Q: Which surface of the target does this binder cover? The target is ferredoxin from Burkholderia contaminans, and the design is an 82-residue minibinder.

Target: MSNMDNGLEIHVDPEKCLAYGNCVSIAPDVFDLPSGAKAVILLKREVAAHELEEMQEAVRSCPVRALTIRALESEA

Starting binder: SRNRRRRLRYLMKNFARRFLEKFEEGLDPEALFIMAQAIINILKKLKDSEGEEVRRYYEKMRALKEAGDLEGIRRVVEQILN

Backbone model:
Amino acid sequence: MSNMDNGLEIHVDPEKCLAYGNCVSIAPDVFDLPSGAKAVILLKREVAAHELEEMQEAVRSCPVRALTIRALESEA
Amino acid sequence: SRNRRRRLRYLMKNFARRFLEKFEEGLDPEALFIMAQAIINILKKLKDSEGEEVRRYYEKMRALKEAGDLEGIRRVVEQILN
Repeated sequence: MSNMDNGLEIHVDPEKCLAYGNCVSIAPDVFDLPSGAKAVILLKREVAAHELEEMQEAVRSCPVRALTIRALESEA
Repeated sequence: SRNRRRRLRYLMKNFARRFLEKFEEGLDPEALFIMAQAIINILKKLKDSEGEEVRRYYEKMRALKEAGDLEGIRRVVEQILN
């Protein structure tokens, strides 16, 4: 099991999200909450290394645990 | 960048409207403070590039949230929209 530091991706569960906007305010380049929307949407899925701390903060701050971070895997 | 600043202004207005809507609907104070923190985060990102008025809103909102003053927060949020 070697280093799998290929990158990370972010997932939003639209069934859990209450659209308080906290994650968007923390990471506006990754999340959006369009007017009238009931859940946040993703503008990009990959989490760059310099964005990781921000994403972890967004995940921790979500009151309904609608956000998850997963490792990207290069599997053919 | 110019696109990021434009996006942050859009989010600030959108989130201000959402806050007032939920405040009027009687949403839990805990949830309203979470929504207020979202607005504070946006203001923080704008405060050095959007002029002194935005910086004042940021400082007021921070102080009011620290004091637990939801009605004070509501009043500032209304000013942000107008």

A: The binder's first two helices cover a short target helix bearing Val24 and Ser25, along with loops carrying Tyr20, Pro28, Asp32, Leu33 and Pro63. All structures and binding effects here are computed estimates that await experimental confirmation.

Q: The starting design is the current lead. Would the N14S variant outcompete it?

A: Plausibly not; they are predicted to be evenly matched. Asn14, in the binder's first helix, hydrogen-bonds to the backbone of target Leu33. The shorter serine only grazes that residue, so the bond seems dispensable. The lead stays.

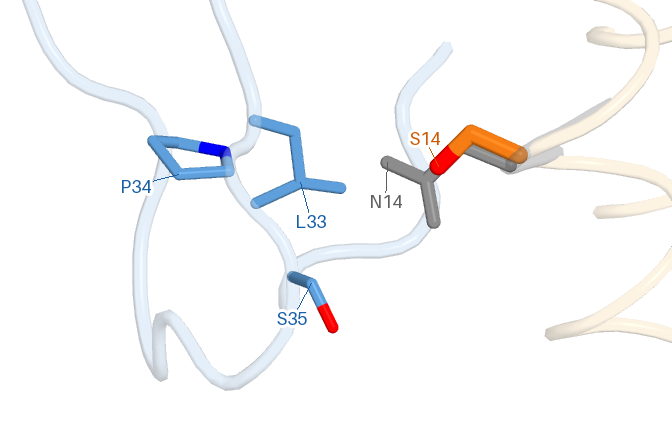
N14S is shown with the old side chain in gray, the new one in orange, and target Leu33, Pro34 and Ser35 in blue. The close-ups each come from a single predicted structure, whose polar contacts are dashed; a bond that most other predictions lack is treated as absent in the text.

Q: Does L27E with L64Y improve or worsen binding?

A: Neither; the prediction is neutral, and the pair is dropped. Binder loop position 27 skims target Tyr20 as either leucine or glutamate. Position 64, in the third helix, makes no lasting target contact before or after.

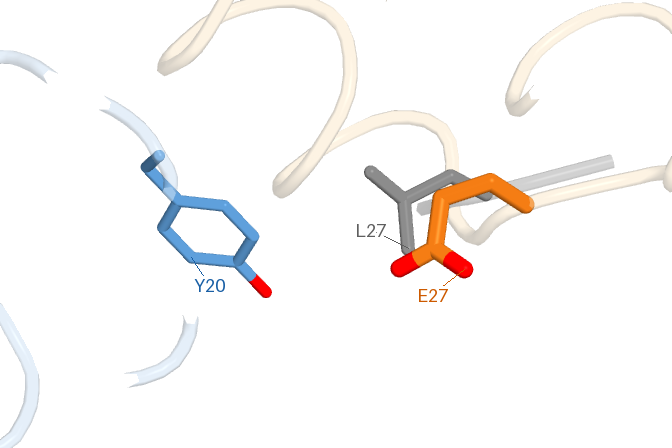
L27E is shown with target Tyr20.

Q: What would you expect from N14S plus K22R?

A: Expect roughly unchanged binding, so neither is kept. Ser14 again gives up the bond to target Leu33. At first-helix position 22, neither lysine nor arginine engages the target steadily in this design.

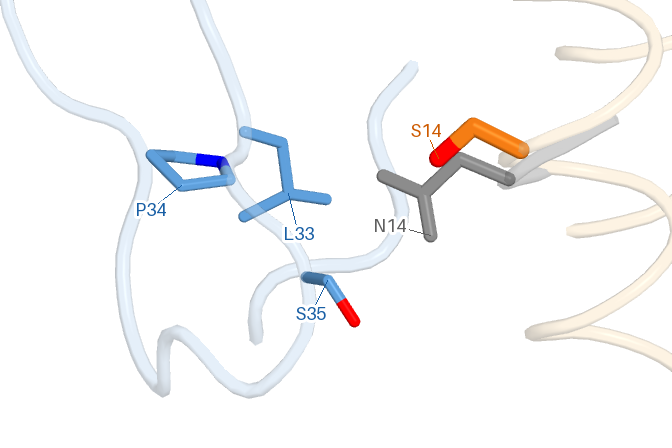
N14S is shown with target Leu33, Pro34 and Ser35.

Q: Do R18A, K60D and V77A undermine what the current lead does well?

A: Yes, predicted binding weakens, and they are discarded. Binder Arg18 lies against target Leu33 and hydrogen-bonds to the backbone of target Ala37, which alanine's side chain cannot do. Positions 60 and 77, in the third and fourth helices, have no stable target contacts but could affect the fold. The variant cannot be placed reliably, so the cause remains open.

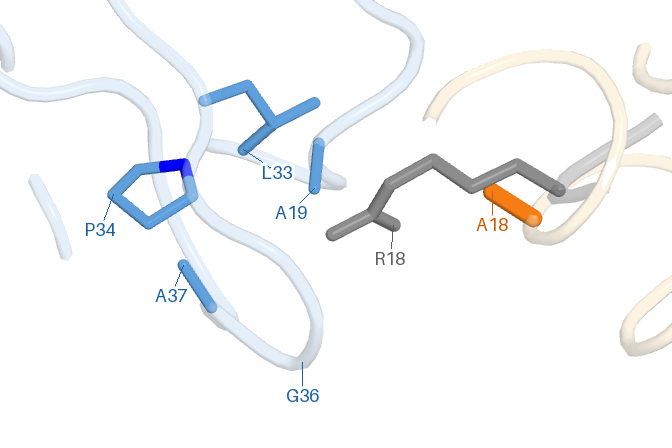
R18A is shown with target Ala19, Leu33, Pro34 and Ala37.

Q: Does L27E alone bind more tightly than the current lead?

A: No, just as tightly in the prediction, so the lead stands. Glutamate loses leucine's faint touch on target Tyr20, while binder Arg18 shifts its hydrogen bond from the backbone of target Ala37 to that of Ala19.

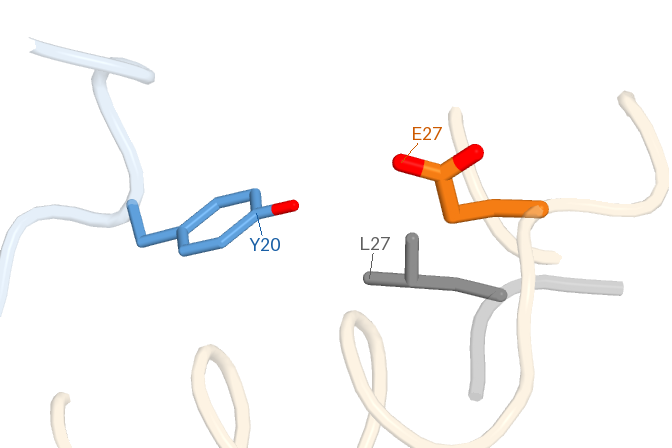
L27E is shown with target Tyr20.

Q: Would swapping the lead for the R18K, K45R variant improve our hit?

A: No, it is a large predicted setback and is not kept. Both replacements preserve charge, but lysine lacks Arg18's broad hydrogen-bonding group. Arginine may also fit poorly where Lys45, in the second helix, meets target Ile26 and forms a salt bridge with Glu54. With no dependable bound structure, neither can be singled out.

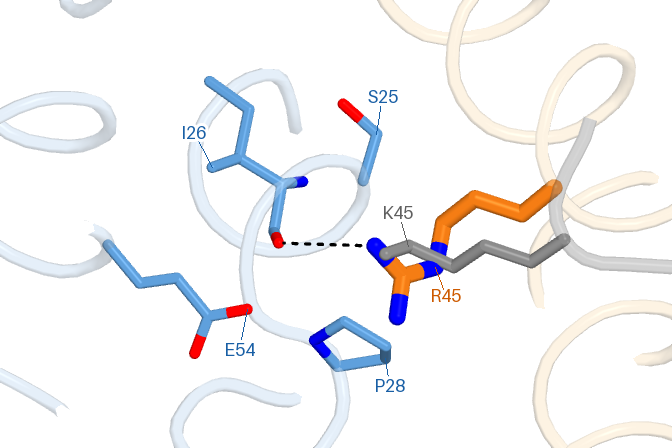
K45R is shown with target Ser25, Ile26, Pro28 and Glu54.

Q: Would R7Y outcompete the current lead?

A: No, it is predicted to lose, and arginine stays. Arg7, in the first helix, hydrogen-bonds to the target backbone at Pro28 and Phe31 and forms a salt bridge with Asp32. The variant's placement is uncertain, but tyrosine lacks the charge and multiple donors that this site appears to favor.

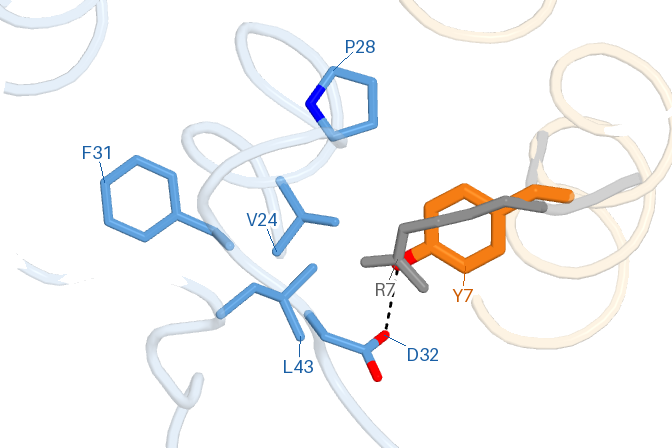
R7Y is shown with target Pro28, Phe31 and Asp32.

Q: Do R7K, Y10R and A38D improve or worsen binding?

A: They worsen predicted binding sharply and are dropped. Lysine may not reproduce Arg7's bonds, while binder Tyr10 only brushes the target loop around Pro34. Ala38, in the second helix, sits against target Gly21, where a larger, charged aspartate could be costly. These are inferences, since no trustworthy complex emerges.

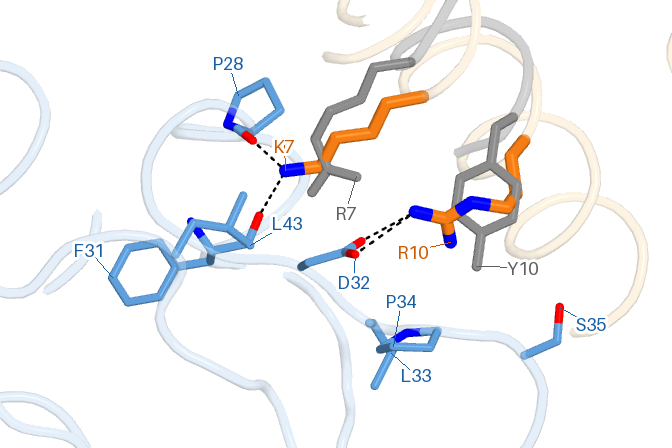
R7K and Y10R are shown with target Pro28, Phe31, Asp32, Pro34 and Ser35.

Q: What would you expect from R7Q, F15M and K45R?

A: Expect much weaker binding, so the lead holds. Glutamine removes Arg7's charge, methionine removes the ring that Phe15 rests on target Gly21, Val24 and Leu33, and Lys45 changes again. The new contacts are unresolved, and any of the replacements could contribute.

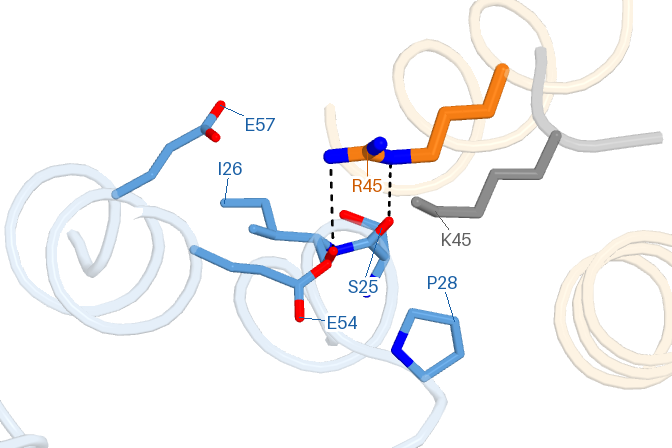
K45R is shown with target Ile26, Glu54 and Glu57.

Q: Do L8F, L11I and N41G undermine the current lead?

A: Yes, according to the prediction, and they are set aside. In the lead, Leu8 and Leu11 cover target Pro28, Leu11 also meets target Val24, and Asn41 hydrogen-bonds to target Ser25. Reshaping the leucines may spoil the fit, and glycine has no side chain to bond with, but no firm binding arrangement confirms either idea.

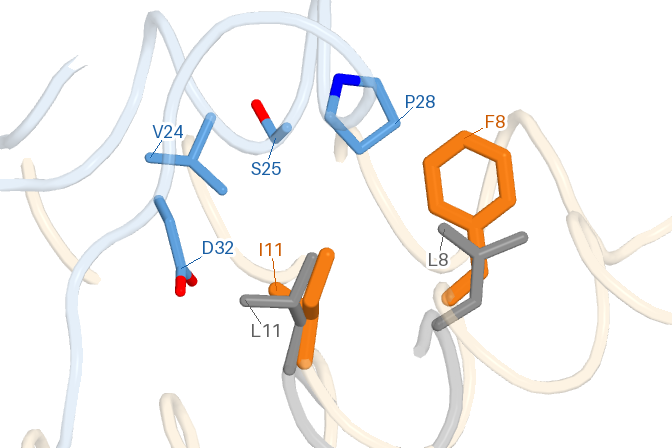
L11I and L8F are shown with target Val24, Ser25, Pro28 and Asp32.

Q: Does L11K bind more tightly than the lead?

A: No, far less tightly by prediction, so leucine stays. Although the variant's position on the target is unclear, the likely problem is a charge placed against nonpolar target Val24 and Pro28.

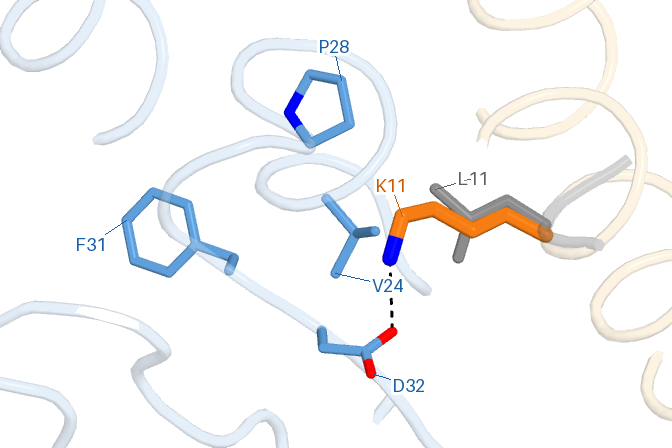
L11K is shown with target Val24, Pro28, Phe31 and Asp32.

Q: Would switching to R2E, L27E and I34Y improve our hit?

A: Yes, it is a predicted improvement and becomes the current lead. Tyr34, in the second helix, retains isoleucine's contacts with target Tyr20 and Pro63 and adds a backbone hydrogen bond with target Asn22. Binder Arg18 gains a bond to the backbone of target Ala19. Neither glutamate holds a target contact, and L27E alone looks neutral, so tyrosine is a plausible contributor, though this step does not isolate it.

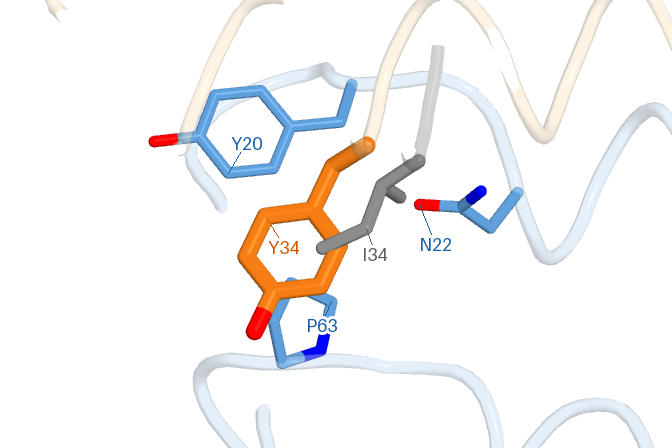
I34Y is shown with target Tyr20, Asn22 and Pro63.

Q: Would adding R4H and A31G outcompete that lead?

A: Yes, it is predicted to, and both carry forward. Binder Arg4's salt bridge with target Asp29 gives way to a histidine that grazes target Pro28. Gly31 retains little of alanine's contact with target Tyr20, and binder Leu8 loses its packing against Pro28. These losses do not explain the gain.

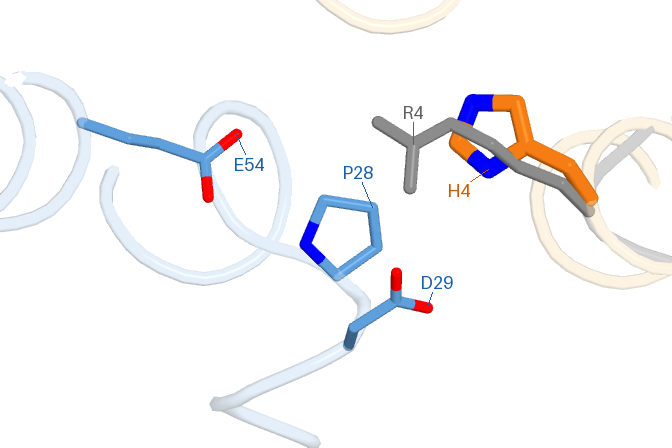
R4H is shown with target Pro28, Asp29 and Glu54.

Q: Does K22R improve or worsen binding now?

A: It improves predicted binding and joins the lead. Where lysine makes no steady contact, Arg22 hydrogen-bonds to the backbone of target Leu18 and Ala19 and lies against Tyr20. Binder Arg18 also gains a bond to the backbone of target Pro34. The same replacement looks neutral alongside N14S in the starting design, so its value seems to depend on the surrounding sequence.

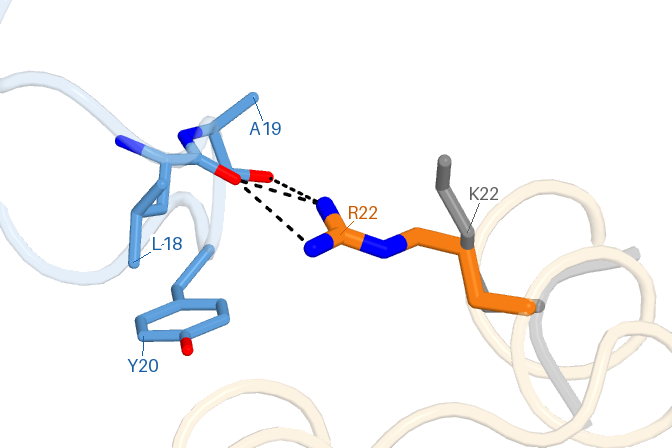
K22R is shown with target Leu18, Ala19 and Tyr20.

Q: What would you expect from R22Q with E27N?

A: Expect roughly unchanged binding, so the lead keeps Arg22 and Glu27. Glutamine loses arginine's contacts, and Asn27 loses a light touch on target Tyr20. Binder Asp28 gains a hydrogen bond to that tyrosine, which may compensate.

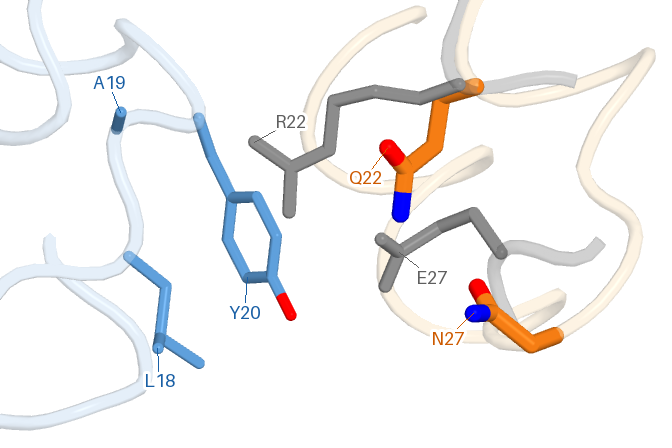
R22Q and E27N are shown with target Leu18, Ala19 and Tyr20.

Q: Does N14P undermine what the current lead does well?

A: Yes, modelled binding weakens, so Asn14 stays. The bond to target Leu33 disappears, but serine loses it harmlessly, suggesting that proline instead distorts the first helix. Binder Arg7 loses its bond to target Phe31, and binder Arg22 and Lys45 lose packing against target Tyr20 and Ile26, respectively. New contacts from binder His4 and Leu8 around target Pro28 apparently cannot make up for this.

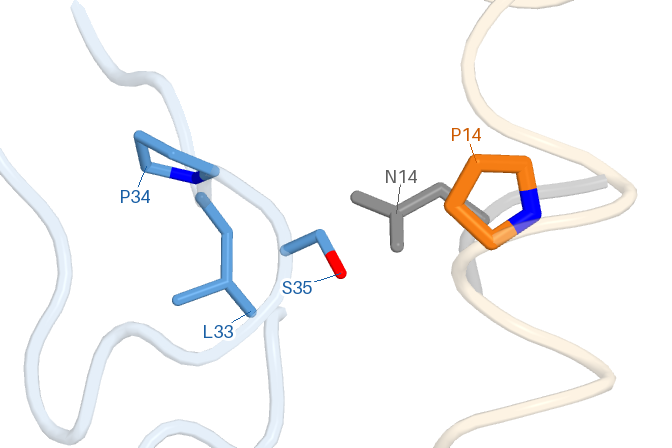
N14P is shown with target Leu33, Pro34 and Ser35.

Q: Which design is best overall?

A: The one carrying R2E, R4H, K22R, L27E, A31G and I34Y. It is predicted to bind far better than the start, with a confidently modelled interface.

Final binder: SENHRRRLRYLMKNFARRFLERFEEGEDPEGLFYMAQAIINILKKLKDSEGEEVRRYYEKMRALKEAGDLEGIRRVVEQILN

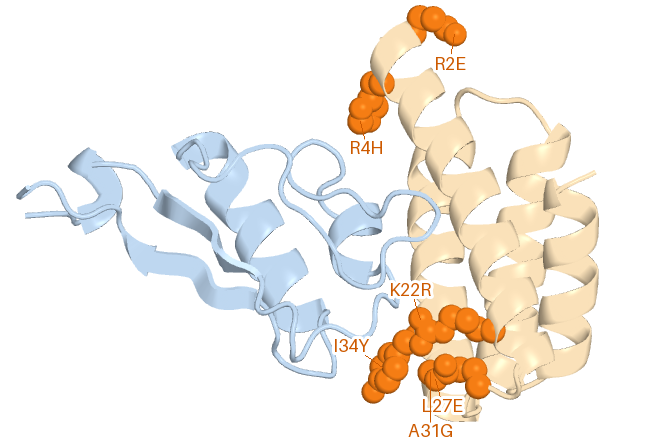
The whole final complex shows the target in pale blue and the binder in pale orange, with side chains that differ from the start as orange spheres.

Q: What does this target want from a binder?

A: The predictions favor a nonpolar center. Binder Leu11 and Phe15 cover target Val24, small Ala38 fits against target Gly21, and Tyr34 and Met35 meet target Tyr20. Beside them, binder Asn41 and Ile42 engage target Ser25, and Lys45 rests on target Ile26.

Around that center, they favor arginines that reach exposed target backbone: Arg7, which also pairs with target Asp32, Arg18, and the less essential Arg22. Binder position 27 tolerates varied side chains, and position 14 accepts serine.

They disfavor lysine at 11, tyrosine at 7 and proline at 14. Replacing Phe15, Arg18, Ala38, Asn41 or Lys45 also looks risky, although that evidence comes only from combined replacements.